Scientist: The target is the IMS import disulfide relay-system CHCH-CHCH-like Cx9C domain-containing protein from Trichoplax, or possibly one domain of it: MADDETAVPLEEAINFAAQGCMSEVEAYADCVSKNRRTWYKECKEHKFNLNKCTAESPIIVTIKRECSAGYNLCLRDNPTNPYACNKELRAFAKCAKDILEKATAEGQ

The starting design is a 90-residue minibinder: QSKEEKIIVLLAMMFLIRRAYEELVASADNPERRKRILRDLKSLLRALSGEGGDEEEEEEEDEEDEEGLIKEIQSLAQQIPQKFFQALAQ

Computed backbone of the complex, before any changes:
């Protein structure tokens, strides 16, 4: 039941997605927290920095290139029901986790 | 909304939820602080979800008890990682 609703735990998603950009994530989140009514304008530099970090991240680029094909194919076959692809999503996340662990060991 | 912008917003949401969970554990015996943490988190998630969102009256009497706030946040916490990977896959 929980597996059907939660294909990837929150902690796993954060750990690999923010690994190379954690300080940028923290800076953006802190800025939003301090500027709740004006964050859209006040935090634009932090948003730009985080976007640049994730777009240029070799780990994120590698994960997209090497791990997303099965999930993408399933989404194309199920365009209105992405929850039909939970197995493929779990495989995507596991592939990403393995790449992150290898990259961390190699110091990339 | 570019996919890259969706990715960074979803990442910020996940980080804020995780931080709030840690603060809730630290506040296990303080129901008023726990409600404040949950209320603040809900407000932050709404701000990040609404482009240019302006919640002028969010400080209005919070009628939801802790249980209702937790359920809403748990529902978001279950959906956000999937949305993140969906955006990342493109």
């Amino acid at each position: 039941m929980a597996d059907d609703e939660t294909a990837v735990p929150l902690e796993e998603a954060i750990n690999f997605a923010a690994q190379g950009c954690m300080s940028e994530v923290e800076a953006y989140a802190d800025c939003v927290s301090k500027n709740r009514r004006t964050w859209y304008k006040e935090c634009k530099e932090h948003k730009f920095n985080l976007n640049k970090c994730t777009a240029e991240s070799p780990i994120i680029v590698t994960i997209k290139r090497e791990c997303s094909a099965g999930y993408n194919l399933c989404l194309r076959d199920n365009p209105t029901n992405p929850y039909a692809c939970n197995k493929e999503l779990r495989a995507f996340a596991k592939c990403a986790k393995d790449i992150l662990e290898k990259a961390t060991a190699e110091g990339q | 909304q570019s996919k890259e912008e969706k990715i960074i917003v979803l990442l910020a949401m996940m980080f804020l939820i995780r931080r709030a969970y840690e603060e809730l554990v630290a506040s296990a015996d303080n129901p008023e602080r726990r409600k404040r943490i949950l209320r603040d988190l809900k407000s932050l998630l709404r701000a990040l979800s609404g482009e240019g969102g302006d919640e002028e009256e969010e400080e209005e009497e919070d009628e939801e008890d802790e249980e209702g706030l937790i359920k809403e946040i748990q529902s978001l916490a279950q959906q956000i990682p999937q949305k993140f990977f969906q955006a990342l896959a493109q």

Where does it sit?

Colleague: Its three helices cover a mostly helical site. Helix 1 lies along target residues including Leu10, Val25 and Ala29, helix 2 meets the target's Val32, Arg36 and Trp39, and helix 3 reaches the target's Phe16, Tyr71 and Phe92. All structures and binding outcomes here are computer predictions, not measurements.

Scientist: The first trial makes the binder swaps R19L and Y21E. Arg19 forms a salt bridge with target Asp30, while Tyr21 has no lasting contact. What happens?

Colleague: Predicted affinity is much lower. Neither new residue holds on to the target, and binder Phe84 loses target Ala17. Losing the charge pair is a plausible cause, though replacing Tyr21 could also unsettle the binder's fold.

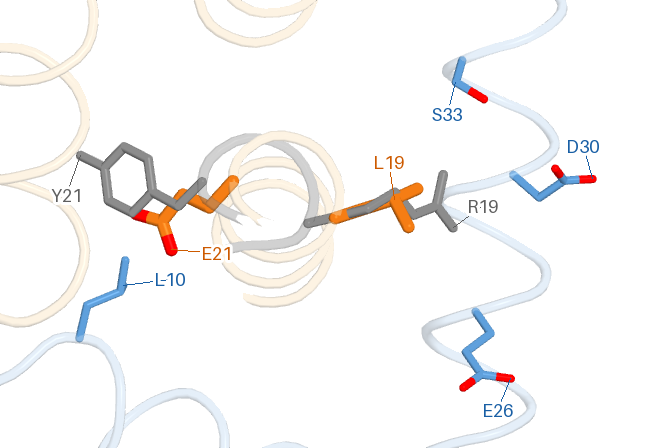
R19L and Y21E with target Leu10, Glu26, Asp30 and Ser33; old side chains are gray, new ones orange and target residues blue. In every panel, a dashed line is a polar contact in that particular model; some don't hold up in repeat predictions, and the text doesn't count them.

Scientist: What about Q78E and A89G in helix 3? Gln78 grazes target Thr6. Ala89 rests against target Tyr71 and Phe92, with a backbone hydrogen bond to Asn72.

Colleague: The modelled interaction gets weaker. Glu78 has no stable contact, and Gly89 keeps only the hydrogen bond. Glycine probably costs both the methyl group's fit against the rings and some helix stability.

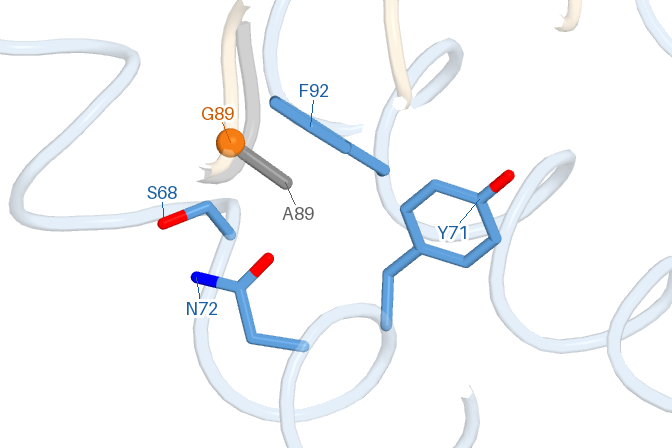
A89G beside target Tyr71, Asn72 and Phe92.

Scientist: And L44N with L88M? Leu44 in helix 2 touches target Val32, Ser33 and Arg36; Leu88 in helix 3 touches target Lys64 and Phe92.

Colleague: The pair is predicted to be harmless, but brings no gain and isn't kept. Asn44 hydrogen-bonds to target Ser33 and Arg36, while Met88 retains leucine's partners and adds target Phe16. Position 44 apparently tolerates a small polar group, and methionine preserves the greasy character of 88.

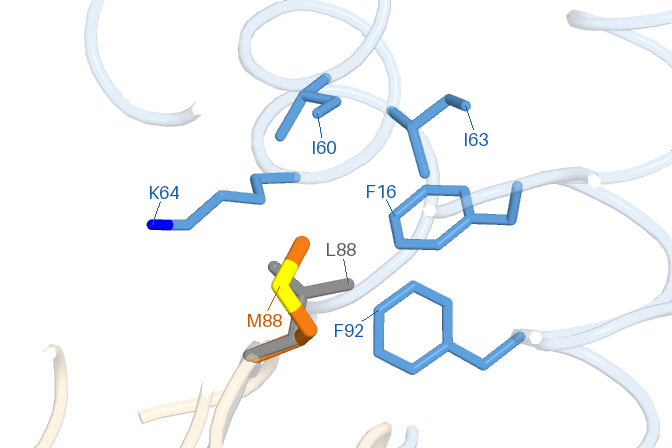
L88M among target Phe16, Lys64 and Phe92.

Scientist: Next are E51K and Q82L. Glu51, in a loop, brushes target Tyr40, and Gln82 in helix 3 lies against target Tyr83 and Leu89.

Colleague: Predicted affinity is about the same, so the start remains the running best. Lys51 finds no regular partner, and Leu82 meets the same residues as glutamine, suggesting the amide is dispensable.

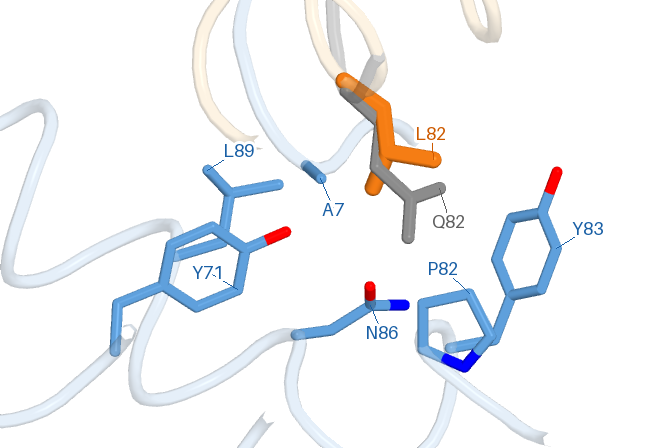
Q82L near target Tyr71, Tyr83 and Leu89.

Scientist: How do S43M and E51D fare? Ser43 in helix 2 only just reaches target Arg36, as Glu51 does target Tyr40.

Colleague: They leave the modelled interaction essentially unchanged and aren't carried forward. Met43 still only skims that arginine, and Asp51 has no steady contact. Both positions seem peripheral.

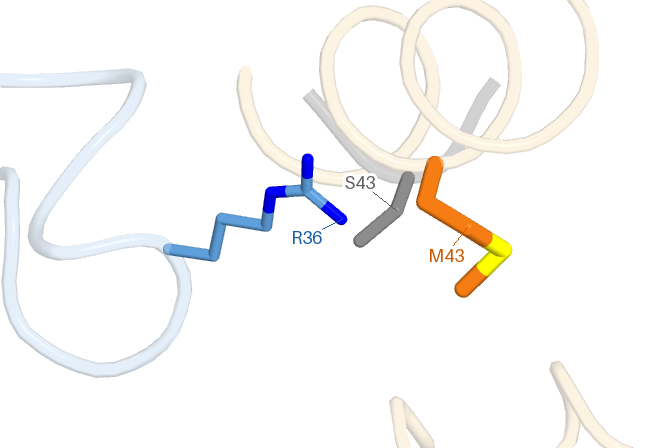
S43M beside target Arg36.

Scientist: Then Q82I and A89L, where Gln82 meets target Tyr83 and Leu89, and Ala89 meets target Tyr71, Asn72 and Phe92?

Colleague: These are predicted to diminish binding greatly. The binder can't be placed reliably, so its new contacts are unknown. Since position 82 tolerates leucine, I suspect the larger side chain at 89 crowds the aromatic rings.

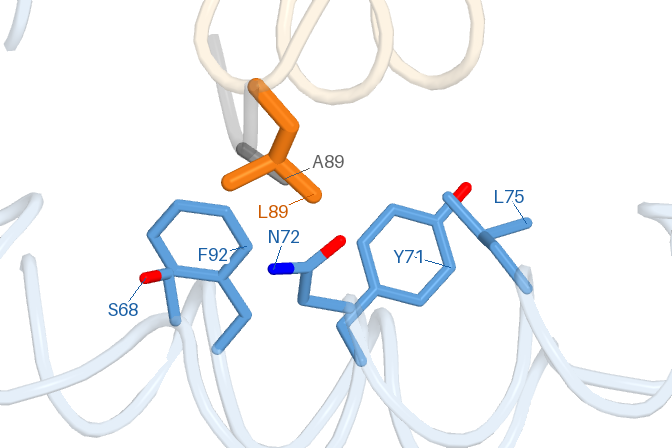
A89L with target Tyr71, Asn72, Leu75 and Phe92.

Scientist: E51Q comes with F85L. Glu51 brushes target Tyr40, while Phe85 in helix 3 nestles among target Val8, Ala13, Phe16, Leu89, Phe92 and Ala93.

Colleague: The modelled interaction gets far weaker. Gln51 has no lasting partner, and Leu85 loses target Val8, Ala13 and Phe16. Leucine is probably too small to span the hydrophobic pocket that the ring fills.

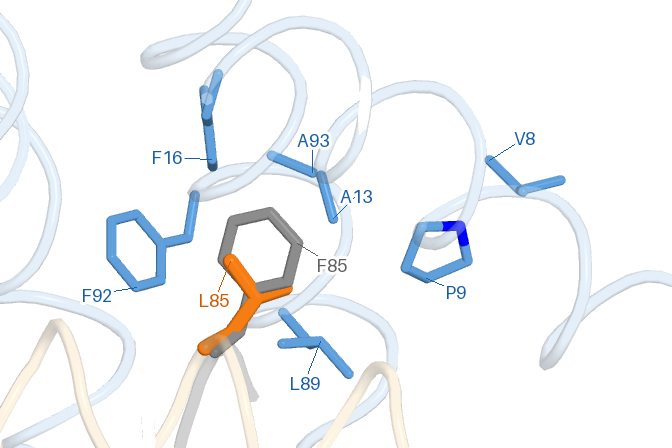
F85L amid target Val8, Ala13, Phe16, Leu89 and Phe92.

Scientist: What of R18D and L44Y? Arg18 in helix 1 leans on target Ile14, and Leu44 on target Val32, Ser33 and Arg36.

Colleague: That combination is predicted to be very harmful, and no dependable arrangement emerges. Aspartate lacks arginine's long nonpolar stem, and tyrosine may be too bulky, but I can't separate their effects.

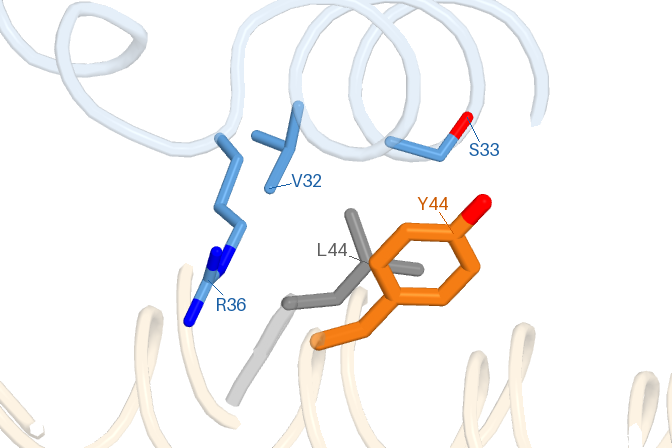
L44Y beside target Val32, Ser33 and Arg36.

Scientist: Now A12K and L88V. Ala12 in helix 1 sits against target Tyr28, and Leu88 against target Lys64 and Phe92.

Colleague: Predicted affinity is far lower, with the binder's placement uncertain. Lysine may not fit alanine's space, while valine has less reach than leucine and suits helices less well. Either could be responsible.

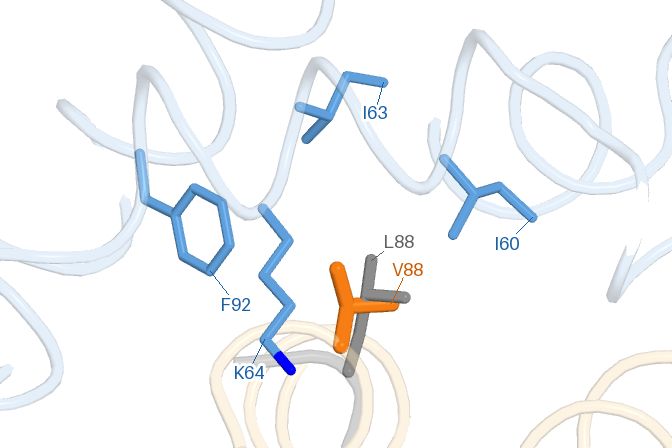
L88V near target Ile60, Ile63, Lys64 and Phe92.

Scientist: And L88E with Q90S? Leu88 has those same partners, and the binder's terminal Gln90 lightly touches target Lys64 and Asn72.

Colleague: Binding is predicted to diminish sharply, and there is no trustworthy structure to inspect. Glutamate might seem a match for target Lys64, but putting a charge against the neighboring Phe92 ring is probably costly.

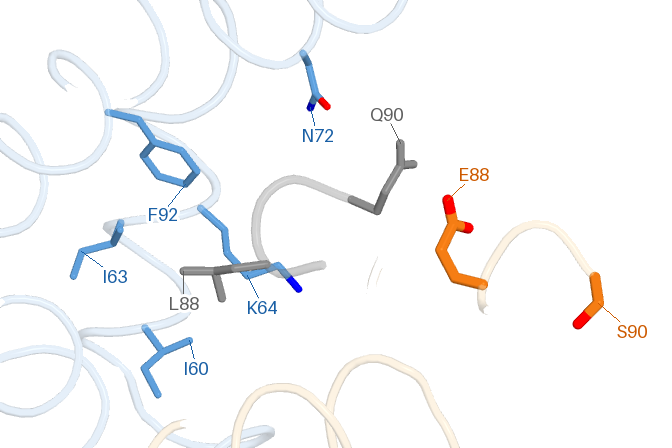
L88E and Q90S, overlaid on the earlier design's pose, with target Lys64, Asn72 and Phe92.

Scientist: What do L44Q and A89T do? Leu44 contacts target Val32, Ser33 and Arg36; Ala89 contacts target Tyr71, Asn72 and Phe92.

Colleague: They make the modelled interaction much weaker. Gln44 retains only target Ser33, without the hydrogen bonds asparagine makes. Thr89 still meets alanine's neighbors, though its branched side chain may strain the helix. Both swaps could contribute.

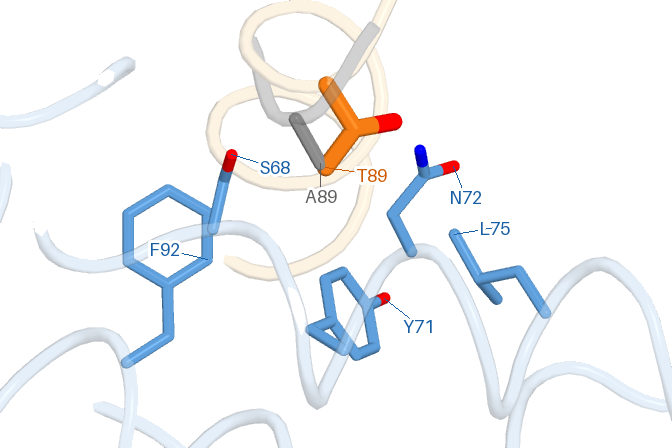
A89T beside target Tyr71, Asn72 and Phe92.

Scientist: Consider A47M and L88D. Ala47 in helix 2 skims target Arg36 and Trp39, and Leu88 rests on target Lys64 and Phe92.

Colleague: The pair is predicted to be strongly harmful, leaving the binding geometry unresolved. As with glutamate, an acid at 88 probably suits the nonpolar surroundings poorly. Met47's part is unknown.

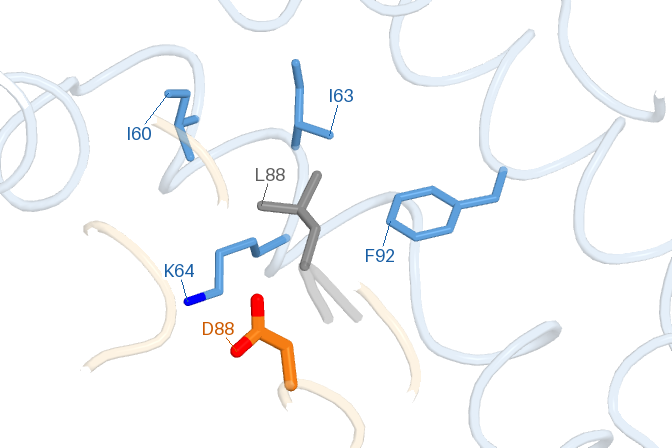
L88D, overlaid on the earlier design's pose, with target Ile60, Ile63, Lys64 and Phe92.

Scientist: How about V9K and F15Y in helix 1? Val9 grazes target Tyr28, and Phe15 lies across target Met22, Val25, Glu26 and Ala29.

Colleague: Together they are predicted to boost binding, and this becomes the running best. Lys9 reaches target Trp39, Tyr15 keeps phenylalanine's partners, and binder Glu5 gains a salt bridge to target Lys47. A long cationic side chain may suit the tryptophan ring, and tyrosine's hydroxyl may suit the patch's polar edge, but neither swap is tested alone.

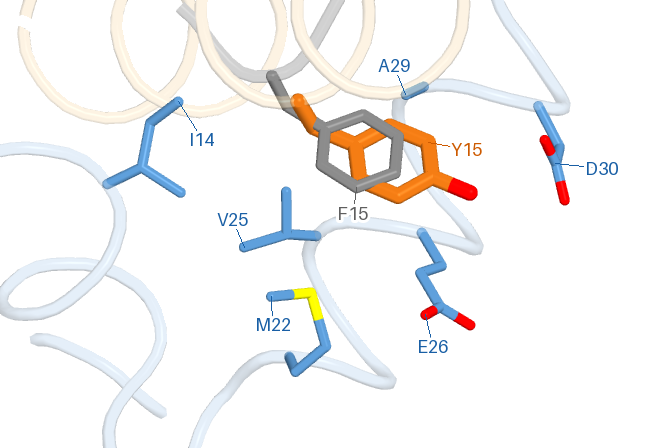
F15Y with target Met22, Val25, Glu26 and Ala29.

Scientist: On that design come P81E and F85L in helix 3. Pro81 touches target Val8, Leu10 and Ala13, and Phe85 occupies the pocket around target Phe16 and Phe92.

Colleague: Predicted affinity is much lower. Glu81 trades proline's partners for target Pro9 and lies near target Glu12, where like charges probably repel. Leu85 touches only target Phe16, Leu89 and Phe92, again suggesting an underfilled pocket.

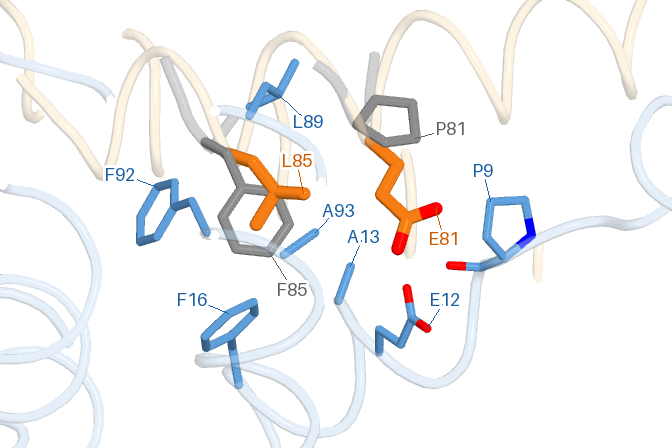
F85L and P81E with target Pro9, Glu12, Phe16 and Phe92.

Scientist: What follows from K9M and L16F in helix 1? Lys9 lies on target Trp39, and Leu16 on target Ala29.

Colleague: The modelled interaction gets weaker. Met9 loses the tryptophan. Phe16 adds target Val32 and Ser33, but binder Leu44 loses that valine, and binder Tyr15 loses target Met22. The new ring may displace its neighbors, and the missing charge at 9 may matter too.

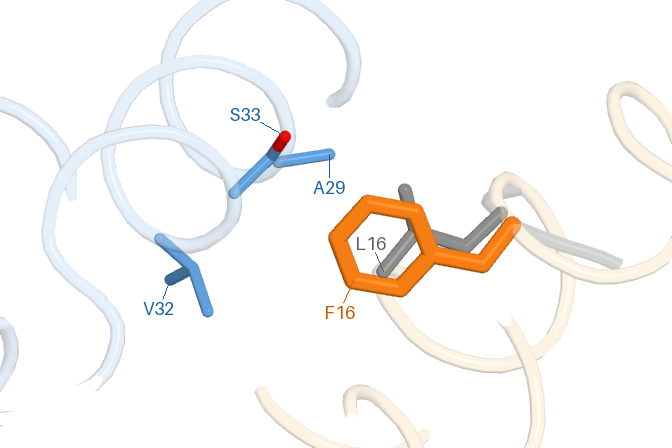
L16F beside target Ala29, Val32 and Ser33.

Scientist: And I17L with L88D? Ile17 in helix 1 touches target Leu10, while Leu88 now meets target Phe16, Lys64 and Phe92.

Colleague: This is predicted to be very harmful, and no reliable complex results. Ile17's replacement is chemically mild, so the recurring acid at 88 is the likelier cause.

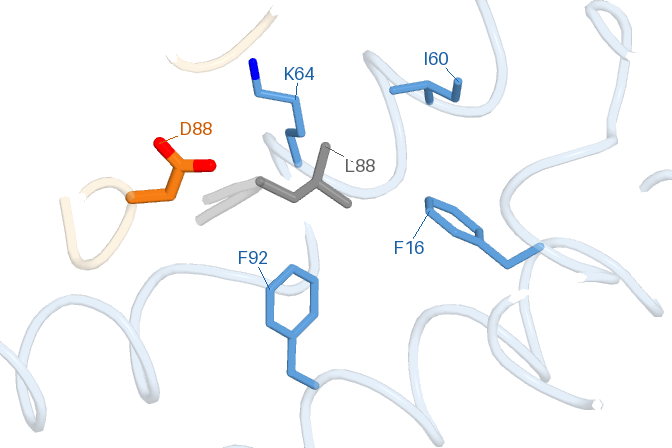
L88D, overlaid on the earlier design's pose, with target Phe16, Lys64 and Phe92.

Scientist: Take R19S and A89L. Arg19 pairs with target Asp30 and hydrogen-bonds to Ser33; Ala89 still meets target Tyr71, Asn72 and Phe92.

Colleague: Predicted affinity is far lower, and the binder's position is uncertain. Serine cannot make the salt bridge, and leucine may again crowd position 89.

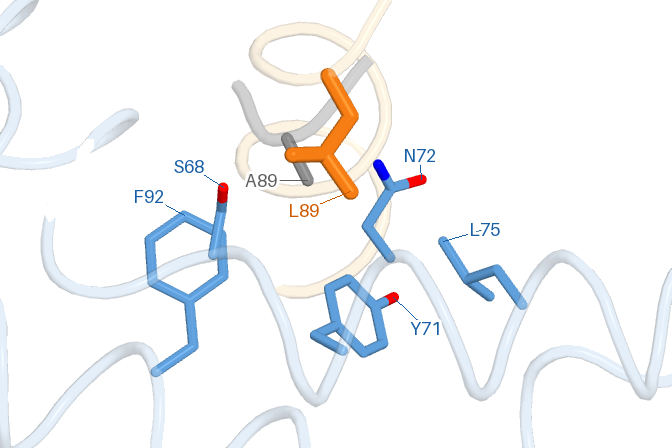
A89L near target Tyr71, Asn72, Leu75 and Phe92.

Scientist: What about K9R and Q86A? Lys9 contacts target Trp39, and Gln86 in helix 3 lies against target Tyr71 and Leu75.

Colleague: The modelled interaction gets stronger, and both swaps enter the running best. Arg9 only brushes target Trp39 and Tyr40, and Ala86 scarcely reaches glutamine's partners, although binder Ala47 now settles against target Trp39. These contacts don't readily explain the gain. Alanine's preference for helices might contribute.

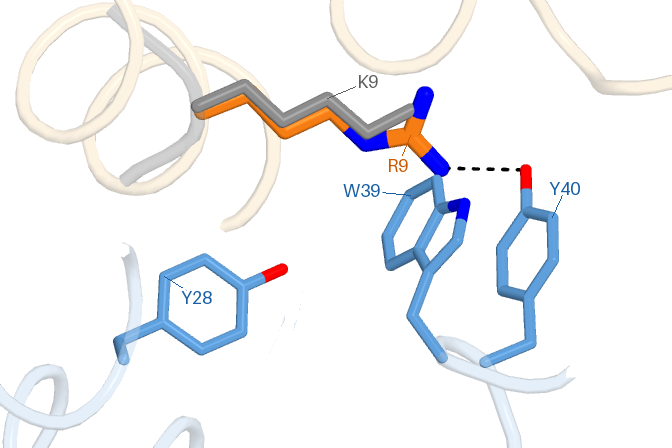
K9R with target Tyr28, Trp39 and Tyr40.

Scientist: Then I8K and I80V? Ile8 in helix 1 sits among target Tyr28, Lys47, Leu50 and Asn51; Ile80 in helix 3 grazes target Leu10.

Colleague: They are predicted to diminish binding greatly. Lys8 keeps target Leu50 and Asn51 and hydrogen-bonds to Thr54, but loses Tyr28 and Lys47. Val80 has no stable contact. The new bond probably can't repay the lost hydrophobic fit.

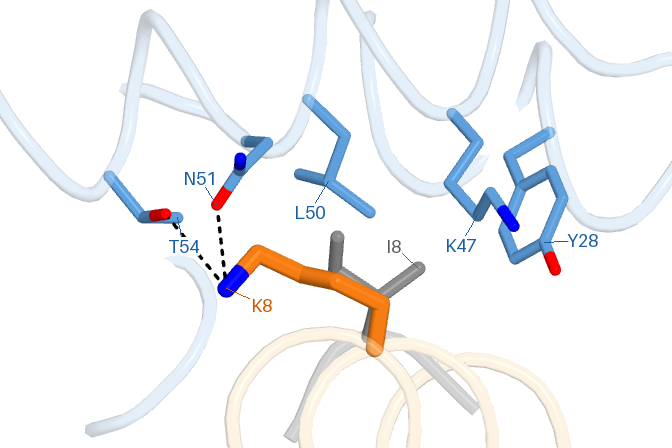
I8K among target Tyr28, Lys47, Leu50, Asn51 and Thr54.

Scientist: Which design is best overall?

Colleague: The one carrying V9R, by way of lysine, together with F15Y and Q86A. Its predicted affinity is much higher than the start's, and its interface is modelled with confidence. Its sequence is: QSKEEKIIRLLAMMYLIRRAYEELVASADNPERRKRILRDLKSLLRALSGEGGDEEEEEEEDEEDEEGLIKEIQSLAQQIPQKFFAALAQ

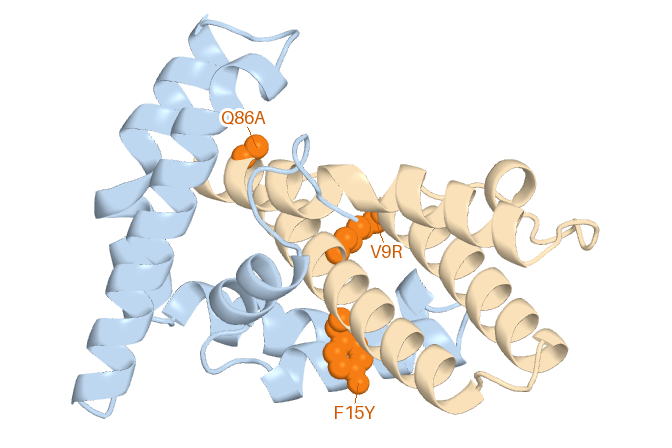
The final complex, with the target pale blue, the binder pale orange and side chains that differ from the start as orange spheres.

Scientist: So what does this target want from a binder?

Colleague: Because the swaps come in pairs, lessons about single positions are inferences. On binder helix 3, the predictions favor a closely fitted nonpolar face: proline at 81, phenylalanine at 85, leucine or methionine at 88, and alanine at 89. On helix 1, they favor isoleucine at 8, alanine at 12, arginine at 19 opposite target Asp30, and a long positive side chain at 9 alongside tyrosine at 15. Alanine at 86 does well in company with arginine at 9. On helix 2, position 44 accepts leucine or asparagine, while binder positions 43, 51 and 82 allow some variation.

The predictions argue against acids at binder positions 81 and 88, lysine at 8 or 12, a smaller side chain at 85, and either enlarging or removing the methyl group at 89.